Scientist: The target is a universal stress protein from Cellvibrionaceae.

Its sequence is MSRYNTLLVALDLTQDSAQVLSGASKLVTTSSHLHLVHVAEHPVTALGSGTGRNHRHGELQVRQELFPRLQAYADGMVLPPDHLHILFGDAPQEITYLAGKLGADVIVTGSHGEKGLKRLLGTTATDILHQAACDVLIVRIHEPAQGTT

The starting binder is SKIEAFEKFYEKGLKRAVKAMLKNQGLDEEEREEKLEKFEEKFKEIAENYEGDGKDELDILLNIMFAEFGADPEEQVDEQADLLEEYLEELKAQ

Computed backbone of the complex, before any changes:
Amino acid sequence: MSRYNTLLVALDLTQDSAQVLSGASKLVTTSSHLHLVHVAEHPVTALGSGTGRNHRHGELQVRQELFPRLQAYADGMVLPPDHLHILFGDAPQEITYLAGKLGADVIVTGSHGEKGLKRLLGTTATDILHQAACDVLIVRIHEPAQGTT
Amino acid sequence: SKIEAFEKFYEKGLKRAVKAMLKNQGLDEEEREEKLEKFEEKFKEIAENYEGDGKDELDILLNIMFAEFGADPEEQVDEQADLLEEYLEELKAQ
């Protein structure tokens, strides 16, 4: 039976990220096979920077802010530091490119993002499916307990 | 070459940043040297496998830096931003 040896887990760093990571963890016997990635927007668009320095300053600041949040999901796991990734740009493109560079066997992502409709497959997941050269596993995101009917 | 630009950015930018981060952590000299050596081993490993335009190698190295050493002081982020922009401009010239 085949086994995944390198898994790239895409996290949007929301409450749903724990479910995505939990789904990926079921596929491995050791967490050291996991790579975690979050793709952020380029910061310059919000600031309107006219210089490359301000753009790079913004990227470094965003990376410093986001990395502890990503690392917190790895708490309790033995993940090498080079298995945690913050990238900038278009999420499907950055994720599938990184998967290729890592030789990932599977990309693991959630069924929808923070703003997505709960029952629809999000555009990020759809675009990853179109662009990936490896398997894609989509973890269904479940809501907390619902009211009684 | 692109690998020469990547090594230059390491020597001028990231190595200095790591040394400063280690000082700000309150570590003694022996602890700082051990962590710096570990980081340089990772740099050498990444540099030996350098391909393409180096963006992936840069991202990996920056992620390792923040994983190992945490937040960078504001003044060093400014210096690193300048050096990073210089590096990326050198890549575009090729």

All structures and effects on binding here are computed estimates, not measurements.

The first step is the binder swap D72→A. Does it leave the target bound more firmly than the starting design does?

Colleague: Yes, the prediction is firmer binding, so this becomes the reference, the design that later swaps build on. This loop position hydrogen-bonds to target Q64 through its backbone, which alanine does too, so the acid appears dispensable. Binder I64 gains contact with target P81, while binder D56 loses target Y97 and binder N63 loses target H85. These shifts don't clearly explain the gain.

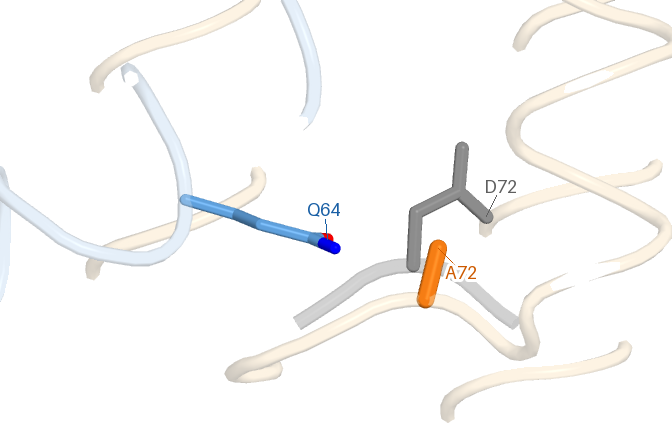
D72→A beside target Q64, with the old side chain gray, the new one orange and target residues blue. Throughout, dashed lines are the polar contacts of just the one model drawn; some don't hold up in repeat predictions, and the text doesn't count them.

Scientist: Which direction does binding move with L84→G, in the binder's fourth helix?

Colleague: Sharply downward, by prediction. Leucine rests against target R56 and L60, and with glycine the binder cannot be placed reliably. Removing the side chain probably costs both nonpolar contact and helix stability.

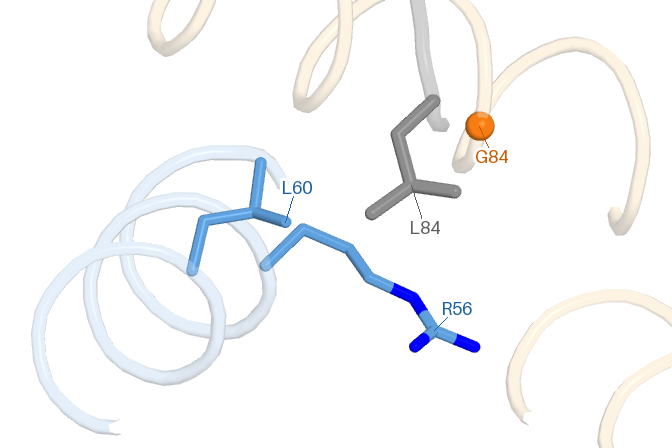
L84→G with target R56 and L60.

Scientist: Would V77→N, in the same helix, count as affinity-maturing?

Colleague: No, it severely erodes predicted affinity. Valine sits against target H57 and L60, and the variant has no dependable binding arrangement. A polar amide may be costly to bury there without a hydrogen-bond partner.

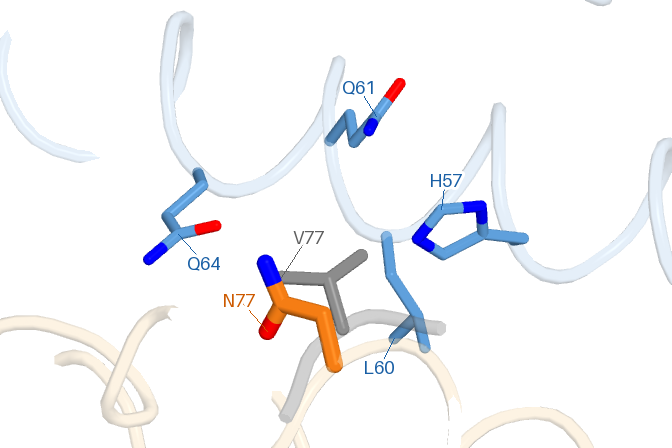
V77→N with target H57, L60, Q61 and Q64.

Scientist: Does E85→W, further along that helix, hold the target more firmly than the reference?

Colleague: No, less firmly in the prediction. Glutamate forms a salt bridge with target R56. Tryptophan lies against that arginine but cannot balance its charge, and binder L84 and L88 both lose touch with it. A new contact between binder F66 and target F67 apparently doesn't compensate.

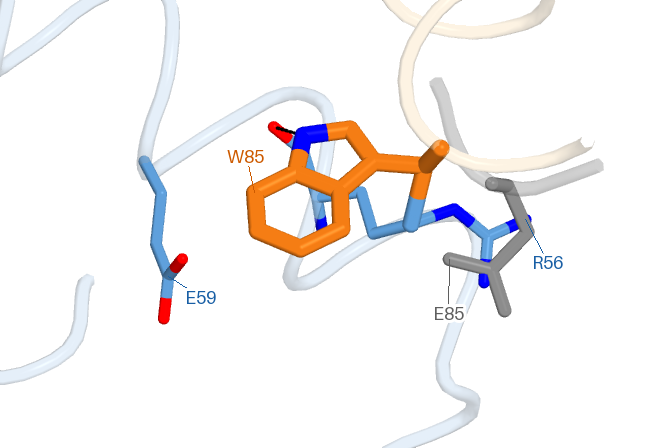
E85→W near target R56 and E59, with the old binder laid onto the new pose.

Scientist: Which way does binding go with N63→F and F66→L together, in the binder's third helix?

Colleague: Predicted binding falls steeply. In the reference, binder N63 hydrogen-bonds to target R63 and the backbone of target L84 and touches target F67, while binder F66 leans on target R63 and Q64. The variant gives no trustworthy complex. Phenylalanine cannot replace asparagine's side-chain hydrogen bonds, and leucine offers less surface than a ring, so either swap could be responsible.

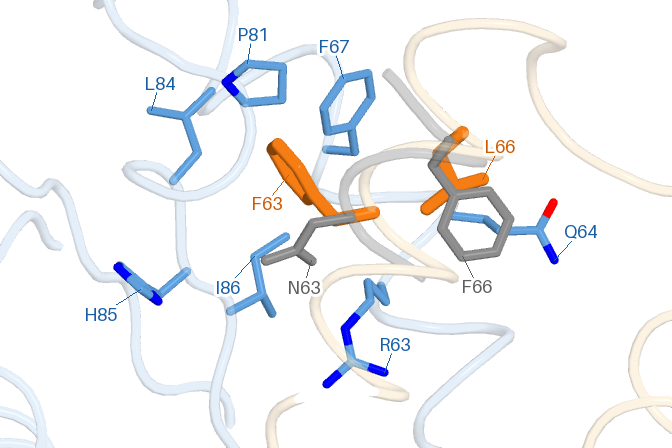
N63→F and F66→L with target residues including R63, Q64, F67 and L84.

Scientist: Does D78→P, in the fourth helix, mature affinity?

Colleague: No, it is expected to erode it. Aspartate hydrogen-bonds to target H57, which proline only grazes. Binder L88 also loses target R56, although binder F66 gains target F67. Proline lacks the backbone NH that a helix relies on, so local distortion may add to the cost of the missing bond.

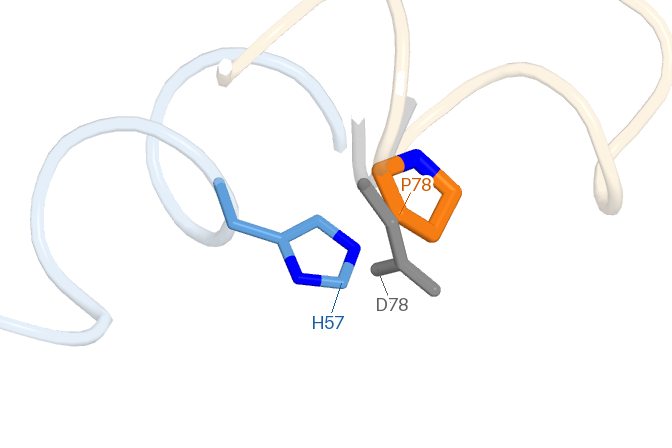
D78→P beside target H57.

Scientist: I'm curious whether V77→S gives a firmer hold than the reference.

Colleague: No, the computed hold is much weaker. As with asparagine, no reliable placement emerges. Serine is small and polar, and presumably cannot supply the nonpolar surface that valine presents to target H57 and L60.

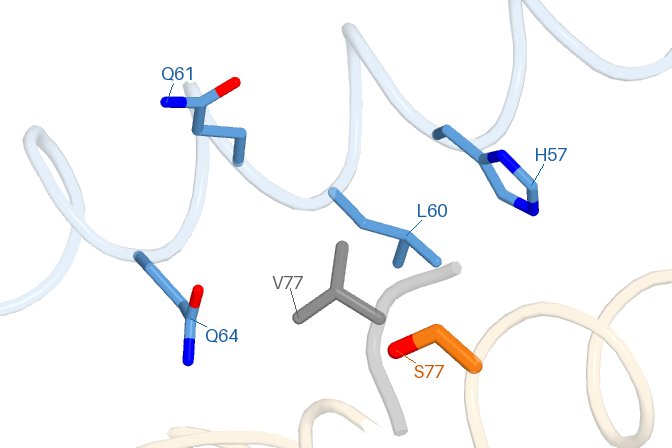
V77→S with target H57, L60, Q61 and Q64.

Scientist: And which direction does binding move with V77→L?

Colleague: Strongly upward in the prediction, and the swap joins D72→A in the reference. Leucine meets target Q61, where valine meets target H57 and L60. Binder D56 regains its contact and hydrogen bond with target Y97, and binder D59 reaches target L87, though binder N63 loses its bond to the backbone of target L84. Taken with asparagine and serine, this suggests the site favors a hydrophobic side chain, with leucine's extra reach perhaps seating the binder better.

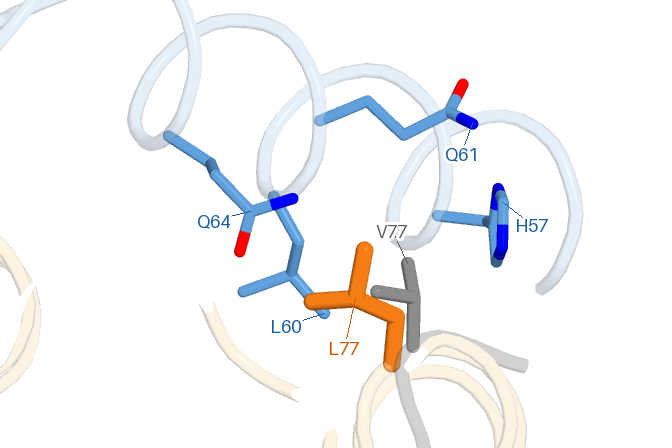
V77→L with target H57, L60, Q61 and Q64.

Scientist: Would N63→S with I64→R, both in the third helix, be an affinity-maturing step?

Colleague: No, modelled affinity erodes badly. Serine still touches target F67 and bonds to the backbone of target L84, but gives up asparagine's contact with target H85 and its hydrogen bonds to target R63 and the I86 backbone. Arginine turns isoleucine's contact with target D82 into a salt bridge, and binder K55 pairs with target E94, while links to target R53, Q71 and P81 disappear. The new charge pairs seem not to repay the losses, though neither swap can be blamed alone.

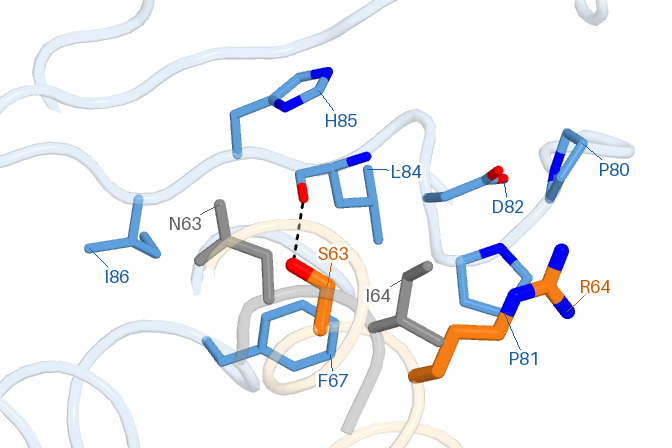
N63→S and I64→R with target residues including F67, D82, L84, H85 and I86.

Scientist: Does F66→Y leave the target more firmly bound?

Colleague: No, far less firmly, according to the prediction. Phenylalanine nestles among target L60, R63, Q64 and F67, and tyrosine keeps all but L60. Binder D56 and D59 also lose target Y97 and L87 respectively, despite some new contacts elsewhere. The added hydroxyl may be hard to accommodate, shifting the third helix.

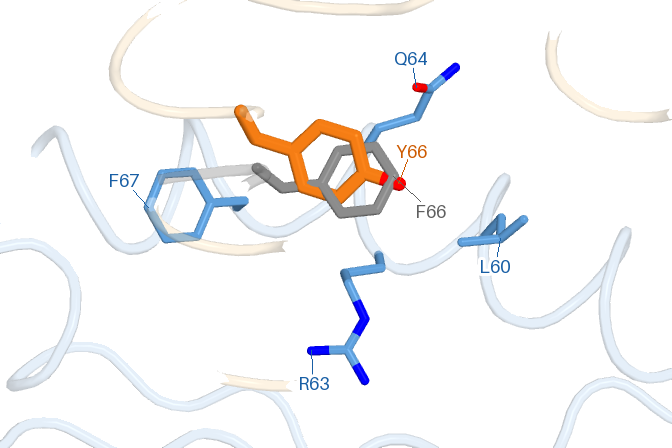
F66→Y among target L60, R63, Q64 and F67.

Scientist: Where does binding go with K42→A in the second helix and L88→E in the fourth?

Colleague: Nowhere much; predicted binding stays about flat, and neither swap is kept. Alanine gives up lysine's salt bridge to target D82. Glutamate keeps leucine's contact with target R56 and adds a salt bridge to it, while binder D78 and A81 lose their links to target R53. The gains and losses may cancel, or each may matter little.

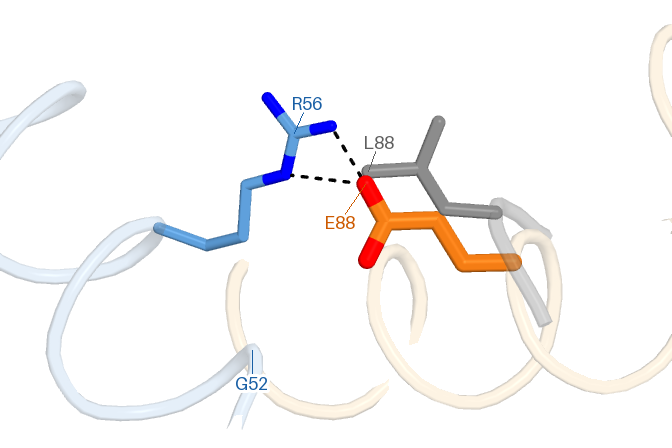
L88→E with target G52 and R56.

Scientist: Is E74→D with A81→M, both in the fourth helix, affinity-maturing?

Colleague: No, computed affinity drops a long way. Binder E74 hydrogen-bonds to target H57, and binder A81 fits against target R53, R56 and H57. The variant cannot be positioned with confidence. Methionine may crowd a space suited to alanine, or the shorter acid may fall short of the histidine; this step cannot separate the two.

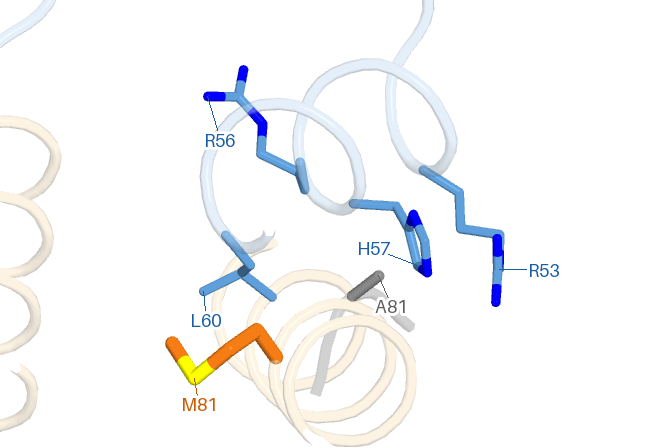
A81→M near target R53, R56, H57 and L60, with the variant laid onto the earlier design's pose.

Scientist: Do D59→E in the third helix and E85→D in the fourth tighten the hold?

Colleague: No, it is predicted to loosen greatly, although both charges are preserved. Binder D59 forms a salt bridge with target R63 and touches target L87, whereas glutamate hydrogen-bonds to target H85 instead. Aspartate at binder position 85 keeps the bridge to target R56. Binder D56 loses target Y97, and binder I64 loses target D82. The contacts point more toward position 59, but neither swap is isolated.

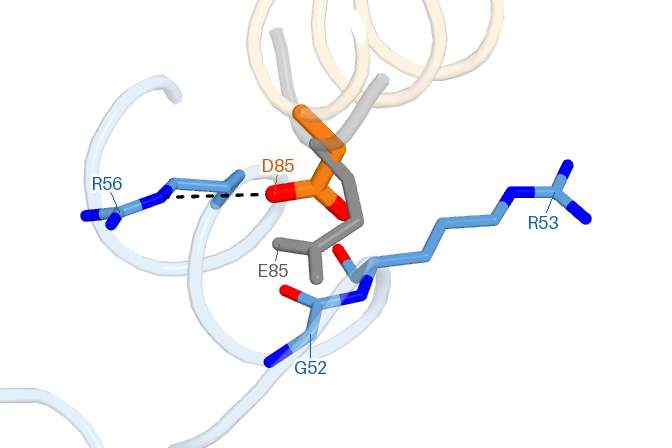
E85→D with target G52, R53 and R56.

Scientist: Which direction does binding take with G70→Q, in the loop between those helices?

Colleague: Far downward, as modelled. Glycine only brushes target Q64, glutamine finds no lasting partner, and binder D78 loses its backbone hydrogen bond to target R53. That hardly explains so large a fall. The loop may need a backbone shape that glycine adopts more easily.

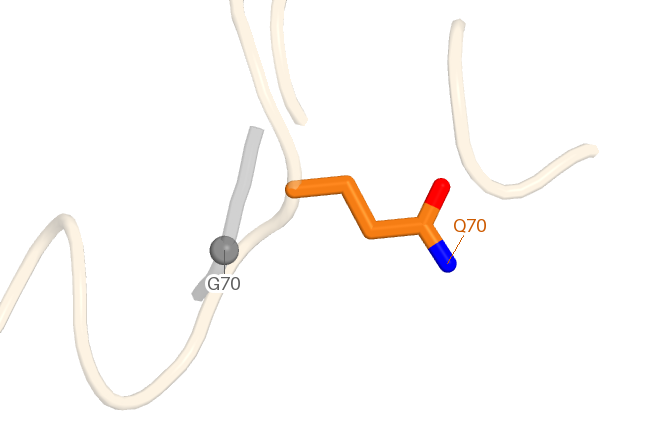
G70→Q, with no target residue close enough to be drawn.

Scientist: Would D78→E with L84→I, both in the binder's fourth helix, mature affinity?

Colleague: Yes, predicted affinity improves, and both swaps enter the reference. Glutamate keeps the backbone hydrogen bond to target R53 but not the salt bridge, and rests against target H57 instead of hydrogen-bonding to it. Isoleucine touches target L60 as well as the R56 that leucine reaches. Better packing may outweigh the lost polar links and the new closeness of binder K55 to like-charged target R56, though the credit belongs to the pair.

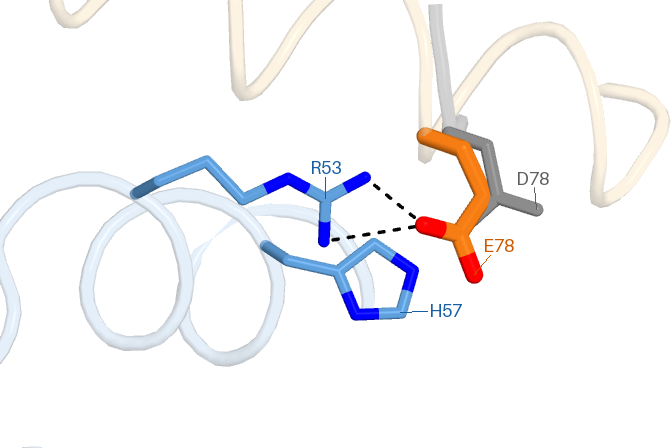
D78→E with target R53 and H57.

Scientist: On this reference, does F66→Y bind the target more firmly?

Colleague: No, the prediction is again much weaker binding. Tyrosine keeps target R63 and Q64 but loses both L60 and F67. Binder L77 gains target L60 and Q64, yet binder D56, D59 and L62 lose packing against target Y97, L87 and R63 respectively. A large loss in both backgrounds suggests that the hydroxyl itself suits this site poorly.

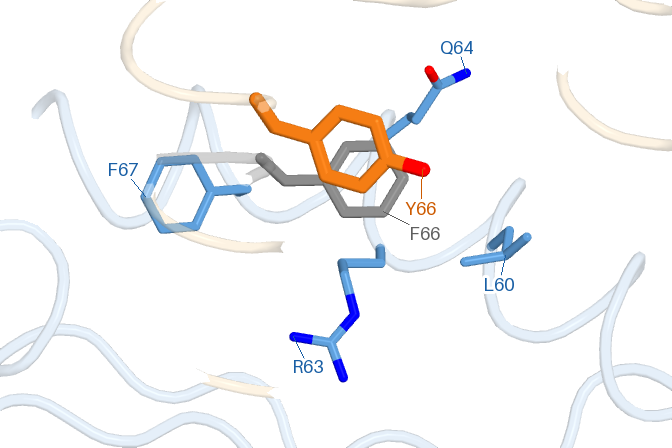
F66→Y with target L60, R63, Q64 and F67.

Scientist: Which design ranks highest overall?

Colleague: The one carrying D72→A, V77→L, D78→E and L84→I. It is predicted to bind far better than the start, with a confidently modelled interface.

Its sequence is SKIEAFEKFYEKGLKRAVKAMLKNQGLDEEEREEKLEKFEEKFKEIAENYEGDGKDELDILLNIMFAEFGAAPEEQLEEQADLIEEYLEELKAQ

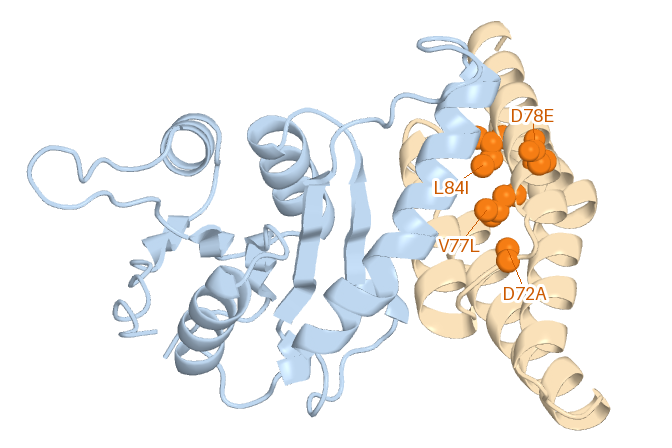
The whole final complex, with the target pale blue, the binder pale orange and side chains that differ from the start as orange spheres.

Scientist: What does this target want from a binder?

Colleague: The predictions favor two helices that combine close packing with well-placed polar groups. On the binder's third helix, that means phenylalanine at 66 against target L60, R63, Q64 and F67. It probably also means asparagine at 63, bonding to target R63 and the I86 backbone, and aspartate at 59, pairing with target R63, though the evidence for both comes from paired swaps.

On the fourth helix, they favor leucine at 77 against target Q61, a branched hydrophobic residue at 84 against target R56 and L60, and an acid at 85 for target R56. Glutamate at 78 does well alongside isoleucine at 84, and position 81 may need to stay small. In the connecting loop, they favor glycine at 70 and alanine at 72.

They argue against small polar residues at binder position 77, tyrosine at 66, tryptophan at 85, and helix-weakening proline at 78 or glycine at 84. Neither an extra salt bridge nor a conservative-looking swap guarantees that predicted binding holds up.